The target is a DUF4440 domain-containing protein from Shimia thalassica.

Target sequence: MTQKTDNETTLTEILAYEEKVWGALVAGDPEADGALLSEDFLRVYTSGYSDRAAHMAEVEDGPSMAEYRLSEARLMDLGEGLVLLAYRADFRKPQSPDWDAMYISSIWKATPSGWINIFSQDTPAT

Starting binder: PSGLTPEERRRMVERLLRRVLRYMDVKEILENYSDEELIRALREMAREVLKDPEELRFFLDYMREEPEAFVKLARSVMRRWMRA

Predicted complex (target, then binder):
């Protein structure tokens, strides 16, 4: 019982950090994006691996997202200041009228000033 | 010649593709366009987007000289664009 309150508070906080990353993608703000990613950030997708620099490069010339909606968020405590966030993202790319969806896992690491994203993997929803 | 390896040429085209694709309905293209339609759409959009004549020429030359490699690369970059 007692663990649920702490988990829900941490879930809300981590989800707010995840929303900051999505906000940076909508704003086309590579510095805001990169500020939330660790130097050794690893991203996995069907196209292969990418890193912090590649993630930031996606928004160097403007937004990479038009709209988004996050839902179904769950948190897994990994210990040692690490948490995994799993959630559904519904999103629309710029210039596209259609929405798409993914289930996303991200790992956040506690820092003195907050949290930093060290890992993300996207699974296209079917 | 230029001294660029095939891999270096591919990376340069990939960067230019990212600049062009931002103005296109990538999901529509991936789902519904033939290779010929894809090449035609990218050629037309590149002429609108790539303002540096040397970059445009390089992009169009790669497309003409390596059409099968270009299509494979373009579809790969488009799939990557669809990631979150």
């Amino acid at each position: 019982m007692t663990q649920k309150t702490d988990n829900e508070t941490t879930l809300t906080e981590i989800l707010a950090y995840e929303e900051k990353v999505w906000g940076a993608l909508v704003a086309g703000d590579p510095e805001a994006d990169g500020a939330l990613l660790s130097e050794d950030f690893l991203r996995v997708y069907t196209s292969g691996y990418s890193d912090r620099a590649a993630h930031m490069a996606e928004v160097e010339d403007g937004p990479s997202m038009a709209e988004y909606r996050l839902s179904e968020a769950r948190l897994m405590d990994l210990g040692e200041g690490l948490v995994l966030l799993a959630y559904r993202a519904d999103f629309r790319k710029p210039q596209s009228p259609d929405w798409d969806a993914m289930y996303i896992s991200s790992i956040w690491k506690a820092t003195p000033s907050g949290w930093i994203n060290i890992f993300s993997q996207d699974t296209p929803a079917t | 010649p230029s001294g660029l390896t095939p891999e270096e040429r591919r990376r340069m085209v990939e960067r230019l593709l990212r600049r062009v694709l931002r103005y296109m309905d990538v999901k529509e293209i991936l789902e519904n366009y033939s290779d010929e339609e894809l090449i035609r759409a990218l050629r037309e959009m590149a002429r609108e987007v790539l303002k540096d004549p040397e970059e445009l020429r390089f992009f169009l030359d790669y497309m003409r000289e390596e059409p099968e490699a270009f299509v494979k690369l373009a579809r790969s970059v488009m799939r990557r664009w669809m990631r979150a």

Every structure and outcome here is a computed prediction, untested by experiment.

## Mutant 1

Problem: What does D25Y+R83N+A84E do in the binder's first interhelical loop and tail?

Solution: It underperforms in silico and, like every weaker mutant, is dropped. No reliable pose emerges, so the cause is unclear. Originally, binder Asp25 hydrogen-bonds to target Ser96, Arg83 pairs with target Glu58, and Ala84 rests against target Trp22.

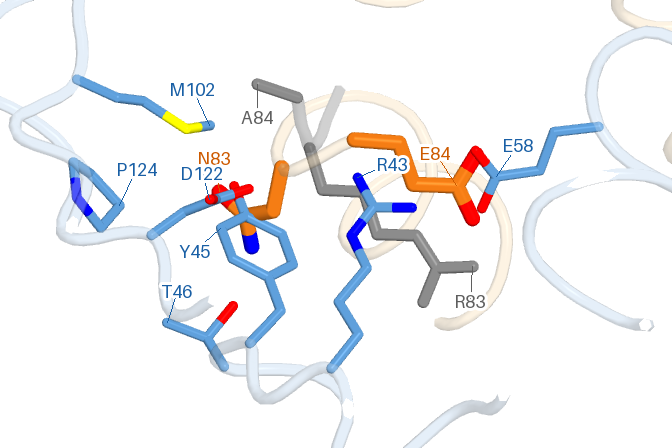
R83N+A84E overlaid on the parent pose near target Arg43, Glu58 and Asp122, with old side chains gray, new ones orange and target residues blue. Dashes in these pictures mark polar contacts in a single prediction; only those that persist from model to model count as bonds in the text.

## Mutant 2

Problem: How does R22E+D25A, in helix 1 and the following loop, fare?

Solution: The modelled interaction gets weaker. Binder Arg22 had hydrogen-bonded to the target backbone from Asp61 to Pro63. Glutamate cannot donate such bonds, and alanine lacks aspartate's polar group, but the mutant's placement is uncertain.

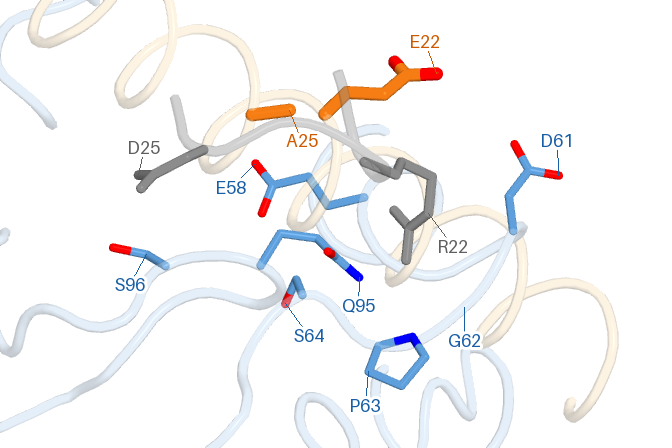
R22E+D25A overlaid on the parent pose near target Asp61, Pro63 and Ser96.

## Mutant 3

Problem: What about M24Y+W81E, in that loop and helix 5?

Solution: The pair is predicted to destabilize the complex. Binder Met24 only grazed the target, while Trp81 lay against target Ser64, Lys93 and Pro94. Losing that ring may matter, though there is no dependable pose to check.

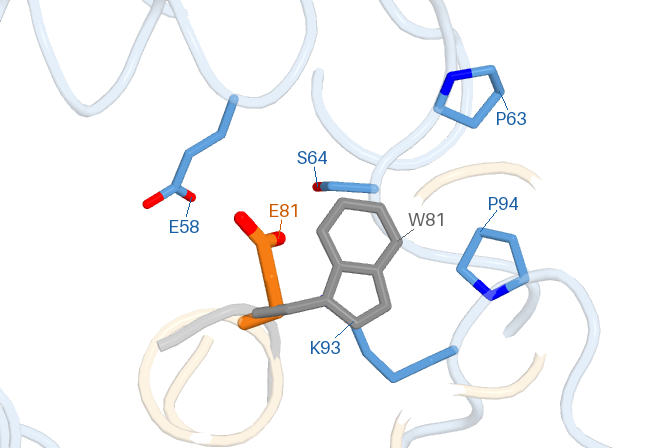
W81E overlaid on the parent pose near target Ser64, Lys93 and Pro94.

## Mutant 4

Problem: What happens when R83G removes a side chain from the tail?

Solution: The modelled interaction gets much stronger, and this becomes the parent sequence. Binder Arg83 formed a salt bridge with target Glu58 but sat beside the target's positive Arg43. Glycine makes little contact, while the backbones of binder Arg80 and Ala84 gain hydrogen bonds to target Arg43 and His55, respectively. Less repulsion and bulk probably let the tail settle.

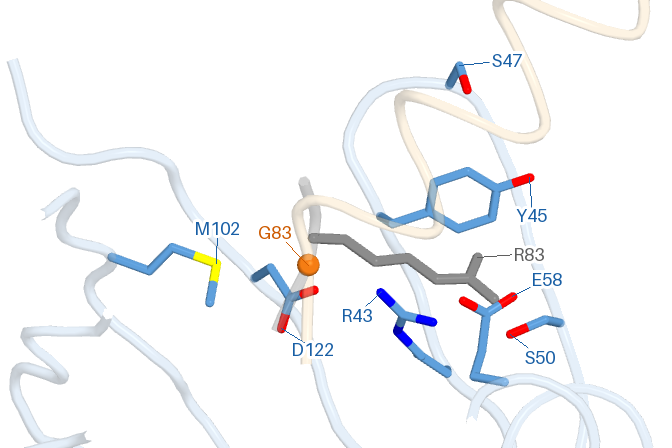
R83G beside target Arg43, Tyr45 and Glu58.

## Mutant 5

Problem: How does D25H+G83A affect the loop and tail?

Solution: It underperforms badly in silico. Binder residue 25 shifts from target Ser96 to Pro97, and Ala83 meets target Tyr45. Both newly gained backbone bonds disappear, although binder Ala84 gains one to target Arg43. Either change could be responsible.

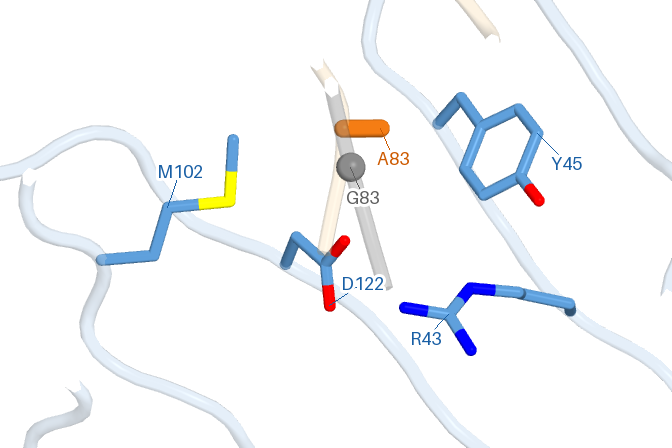
G83A beside target Arg43 and Tyr45.

## Mutant 6

Problem: What comes of enlarging side chains in helix 1 and the tail with Y23W+A84R?

Solution: The changes are predicted to stabilize the complex, and both are kept. Binder Arg84 retains alanine's contact with target Trp22 and adds a salt bridge to Glu18, hydrogen bonds to Asn117 and Ser120, and packing against Val21 and Ile104. Its long stem and charged tip seem suited to this partly greasy, partly polar pocket. Binder residue 23 only brushes target Gln95 either way.

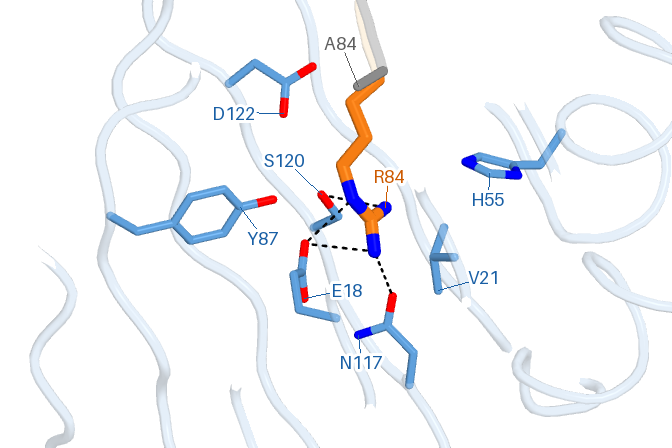
A84R among target Glu18, Val21, Asn117 and Ser120.

## Mutant 7

Problem: What does W81Q do in helix 5?

Solution: It weakens the modelled interaction. Binder Gln81 keeps the backbone bond to target Lys93 but loses tryptophan's packing against Ser64, Lys93 and Pro94, suggesting that this surface favors a broad ring.

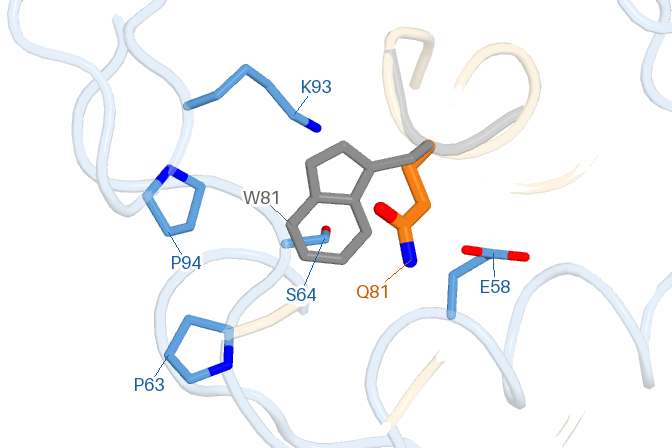
W81Q beside target Ser64, Lys93 and Pro94.

## Mutant 8

Problem: What if R18Y+R79M+R80N replaces arginines in helices 1 and 5?

Solution: The mutant underperforms in silico. Binder residue 18 trades a salt bridge with target Glu60 for a hydrogen bond to Glu58. Binder Met79 and Asn80 add contacts with target Tyr45 and Ser47, respectively, which may not repay the lost charge pairing.

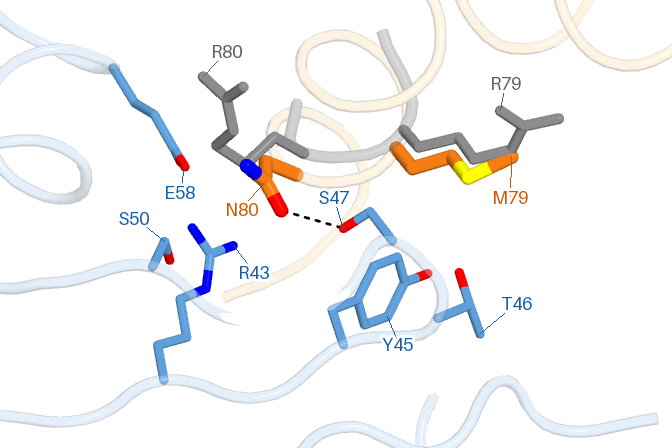
R79M+R80N beside target Arg43, Tyr45 and Ser47.

## Mutant 9

Problem: How do the same helices respond to R22H+R79D+W81Y?

Solution: This mutant outperforms the parent sequence in silico and replaces it. Where binder Arg79 simply touched target Ser47, aspartate hydrogen-bonds to Thr46 and Ser47, whose hydroxyls suit a carboxylate. Binder His22 bonds to the target backbone at Glu58 and Pro63, instead of Gly62 and Pro63. Binder Tyr81 keeps a ring against target Ser64 and Lys93 and adds a bond to Pro63's backbone. Any of the three may contribute.

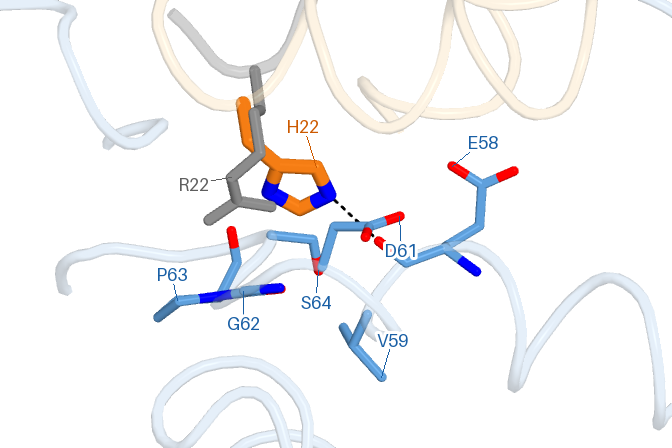
R22H beside target Glu58, Gly62 and Pro63.

## Mutant 10

Problem: What if H22R+W23Y+M82G restores two helix 1 residues and trims helix 5?

Solution: The modelled interaction gets much weaker. Binder Gly82 loses methionine's packing against target Lys93, and binder Asp25 lets go of target Ser96. Glycine may also loosen the helix, but its effect cannot be separated from the reversions.

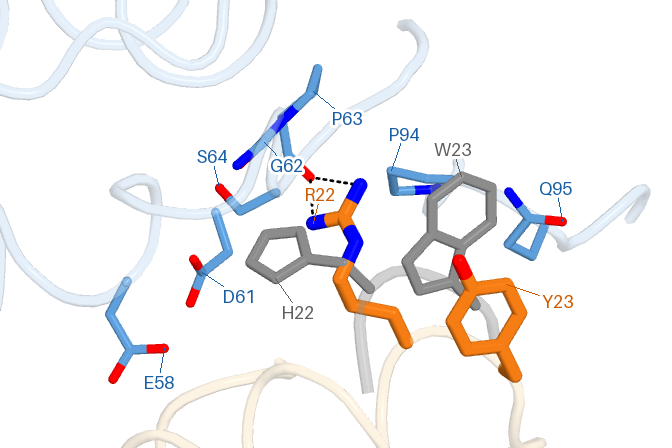
H22R+W23Y beside target Gly62, Pro63 and Gln95.

## Mutant 11

Problem: Where does H22W+R80D, in helices 1 and 5, lead?

Solution: It is predicted to destabilize the complex. Binder Asp80 gains a salt bridge to target Arg43 but approaches the negative Glu58. Binder Trp22 lacks histidine's bond to target Glu58, and Asp79 loses its bond to target Thr46. These costs plausibly outweigh the bridge.

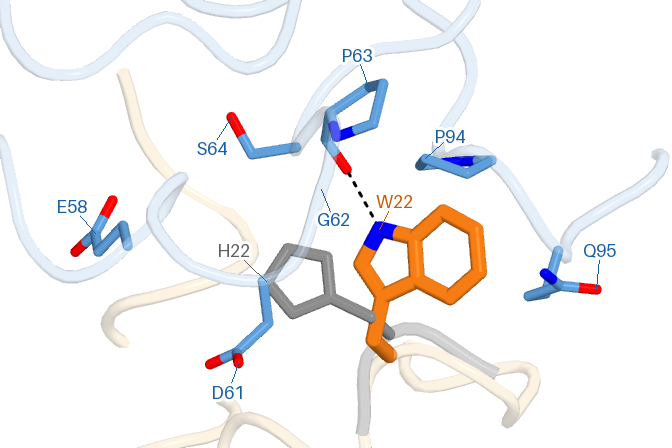
H22W beside target Glu58, Pro63 and Gln95.

## Mutant 12

Problem: How does D25T+M82Y, in the loop and helix 5, compare?

Solution: It underperforms by a wide margin in silico. Binder Tyr82 reaches target Phe91 and Asp100, but Thr25 loses aspartate's hydrogen bond to target Ser96. The loosened loop may be the larger cost.

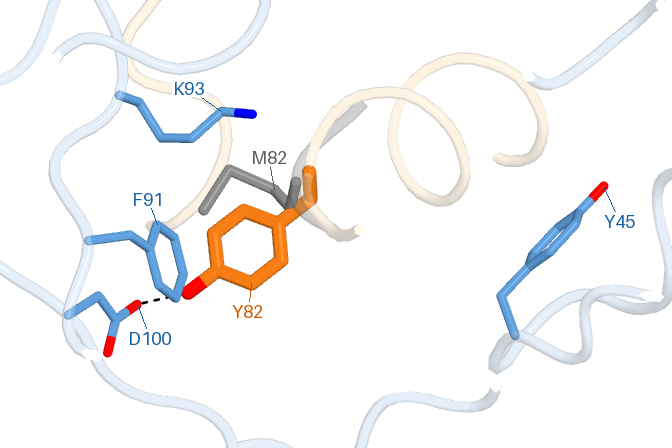
M82Y beside target Phe91, Lys93 and Asp100.

## Mutant 13

Problem: And leucine at both positions, D25L+M82L?

Solution: This is predicted to destabilize the complex greatly, and the binder cannot be placed reliably. Leucine's side chain cannot hydrogen-bond to target Ser96, and its branching may fit target Lys93 less well than methionine does.

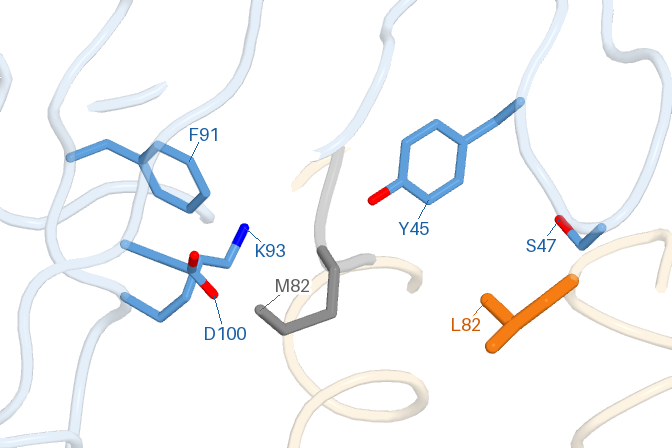
M82L overlaid on the parent pose near target Phe91 and Lys93.

## Mutant 14

Problem: What does D79M+G83T+R84Y do to helix 5 and the tail?

Solution: The modelled interaction weakens sharply. Binder Met79 gives up the hydrogen bonds to target Thr46 and Ser47, and Thr83 adds bulk against target Asp122. Binder Tyr84 packs extensively and hydrogen-bonds to target Glu18, but loses the salt bridge and the bonds to Asn117 and Ser120. Extra packing seems a poor substitute for these polar contacts.

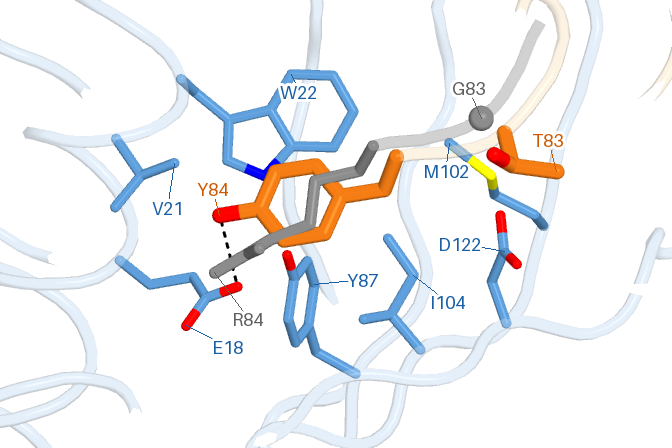
G83T+R84Y among target Glu18, Trp22 and Asp122.

## Mutant 15

Problem: What does the loop change D25H do alone?

Solution: The modelled interaction gets far weaker, so this change might also account for mutant 5. Binder His25 still hydrogen-bonds to target Ser96 and touches Pro97 instead of Gln95, while binder Lys27 leaves target Asp98. These modest shifts do not explain so large a drop.

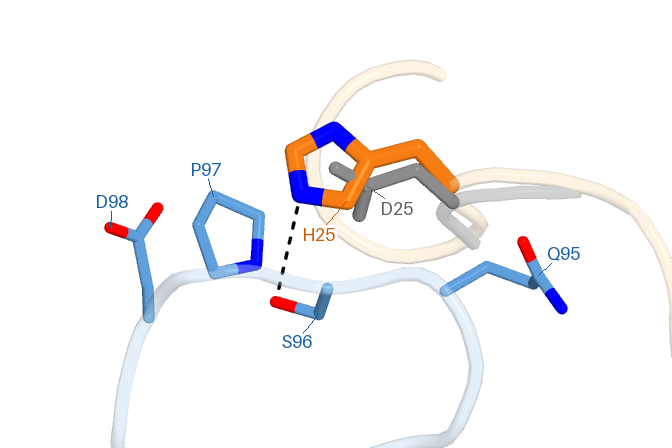
D25H beside target Gln95, Ser96 and Pro97.

## Mutant 16

Problem: What if D79Y+Y81D swaps two residues within helix 5?

Solution: The swap underperforms heavily in silico. Binder Tyr79 merely skims target Thr46 and Ser47, where aspartate made hydrogen bonds. Binder Asp81 loses the ring's packing and puts negative charge near target Glu58. Each side chain appears mismatched to its new site.

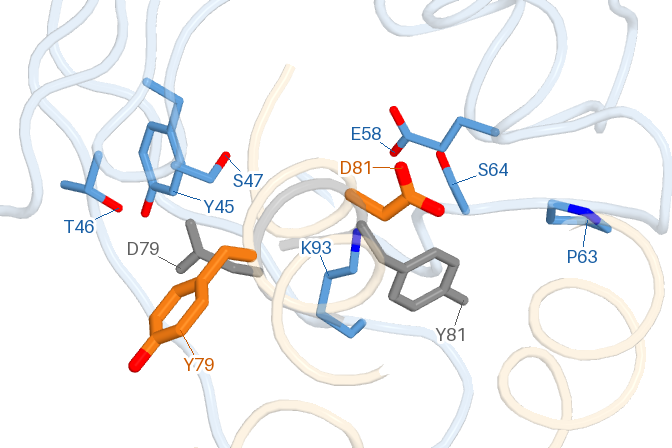
D79Y+Y81D beside target Thr46, Ser47, Glu58 and Lys93.

## Mutant 17

Problem: How does H22F+D25P+K27R, spanning helix 1 to helix 2, perform?

Solution: Strong destabilization of the complex is predicted, with no trustworthy pose. Phenylalanine and proline remove hydrogen-bonding side chains, and arginine may alter binder Lys27's salt bridge to target Asp100. Their separate effects are unknown.

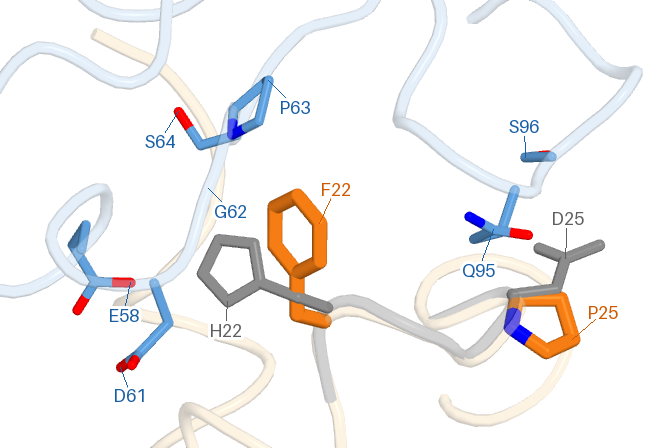
H22F+D25P overlaid on the parent pose near target Glu58, Pro63 and Ser96.

## Mutant 18

Problem: What follows from D25Y+D79H+M82D in the loop and helix 5?

Solution: The modelled interaction becomes much weaker, and the binder's position is unresolved. Plausible causes include replacing the aspartates that bonded to target Ser96, Thr46 and Ser47, and the methionine that lay against target Lys93.

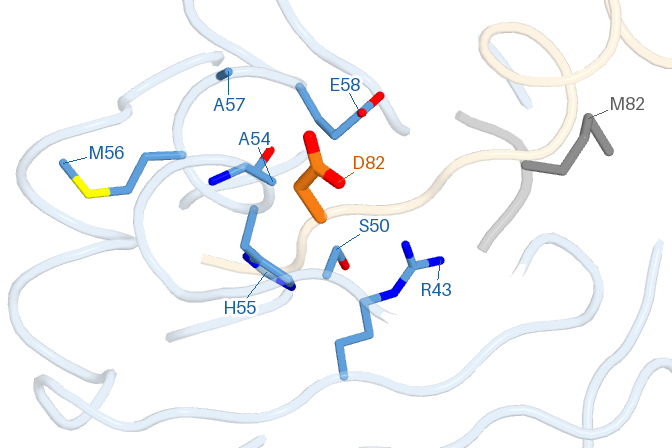
M82D overlaid on the parent pose, with target Arg43, His55 and Glu58.

## What the predictions favor

The best design is mutant 9, which carries R22H+Y23W+R79D+W81Y+R83G+A84R and far outperforms the start in silico.

Final binder: PSGLTPEERRRMVERLLRRVLHWMDVKEILENYSDEELIRALREMAREVLKDPEELRFFLDYMREEPEAFVKLARSVMDRYMGR

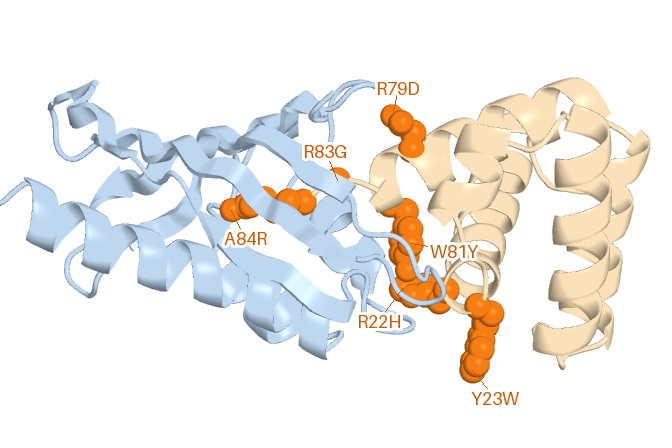
The final complex, with the target pale blue, the binder pale orange and side chains that differ from the start as orange spheres.

At the binder's tail, the predictions favor glycine at 83, followed by an arginine that packs against target Trp22 and reaches Glu18, Asn117 and Ser120. In helix 5, they favor a short hydrogen-bond acceptor at 79 for target Thr46 and Ser47, with an aromatic ring at 81 and methionine at 82 against target Lys93. Elsewhere, the preferred binder uses His22 to bond to the target backbone, Asp25 to hold target Ser96, and Lys27 to pair with target Asp100.

Only binder positions 25, 81 and 83 are tested singly, so the other preferences are less certain. The predictions argue against replacing Asp25, removing the ring at 81, putting a bulky positive residue at 83, or bringing acidic side chains close to target Glu58.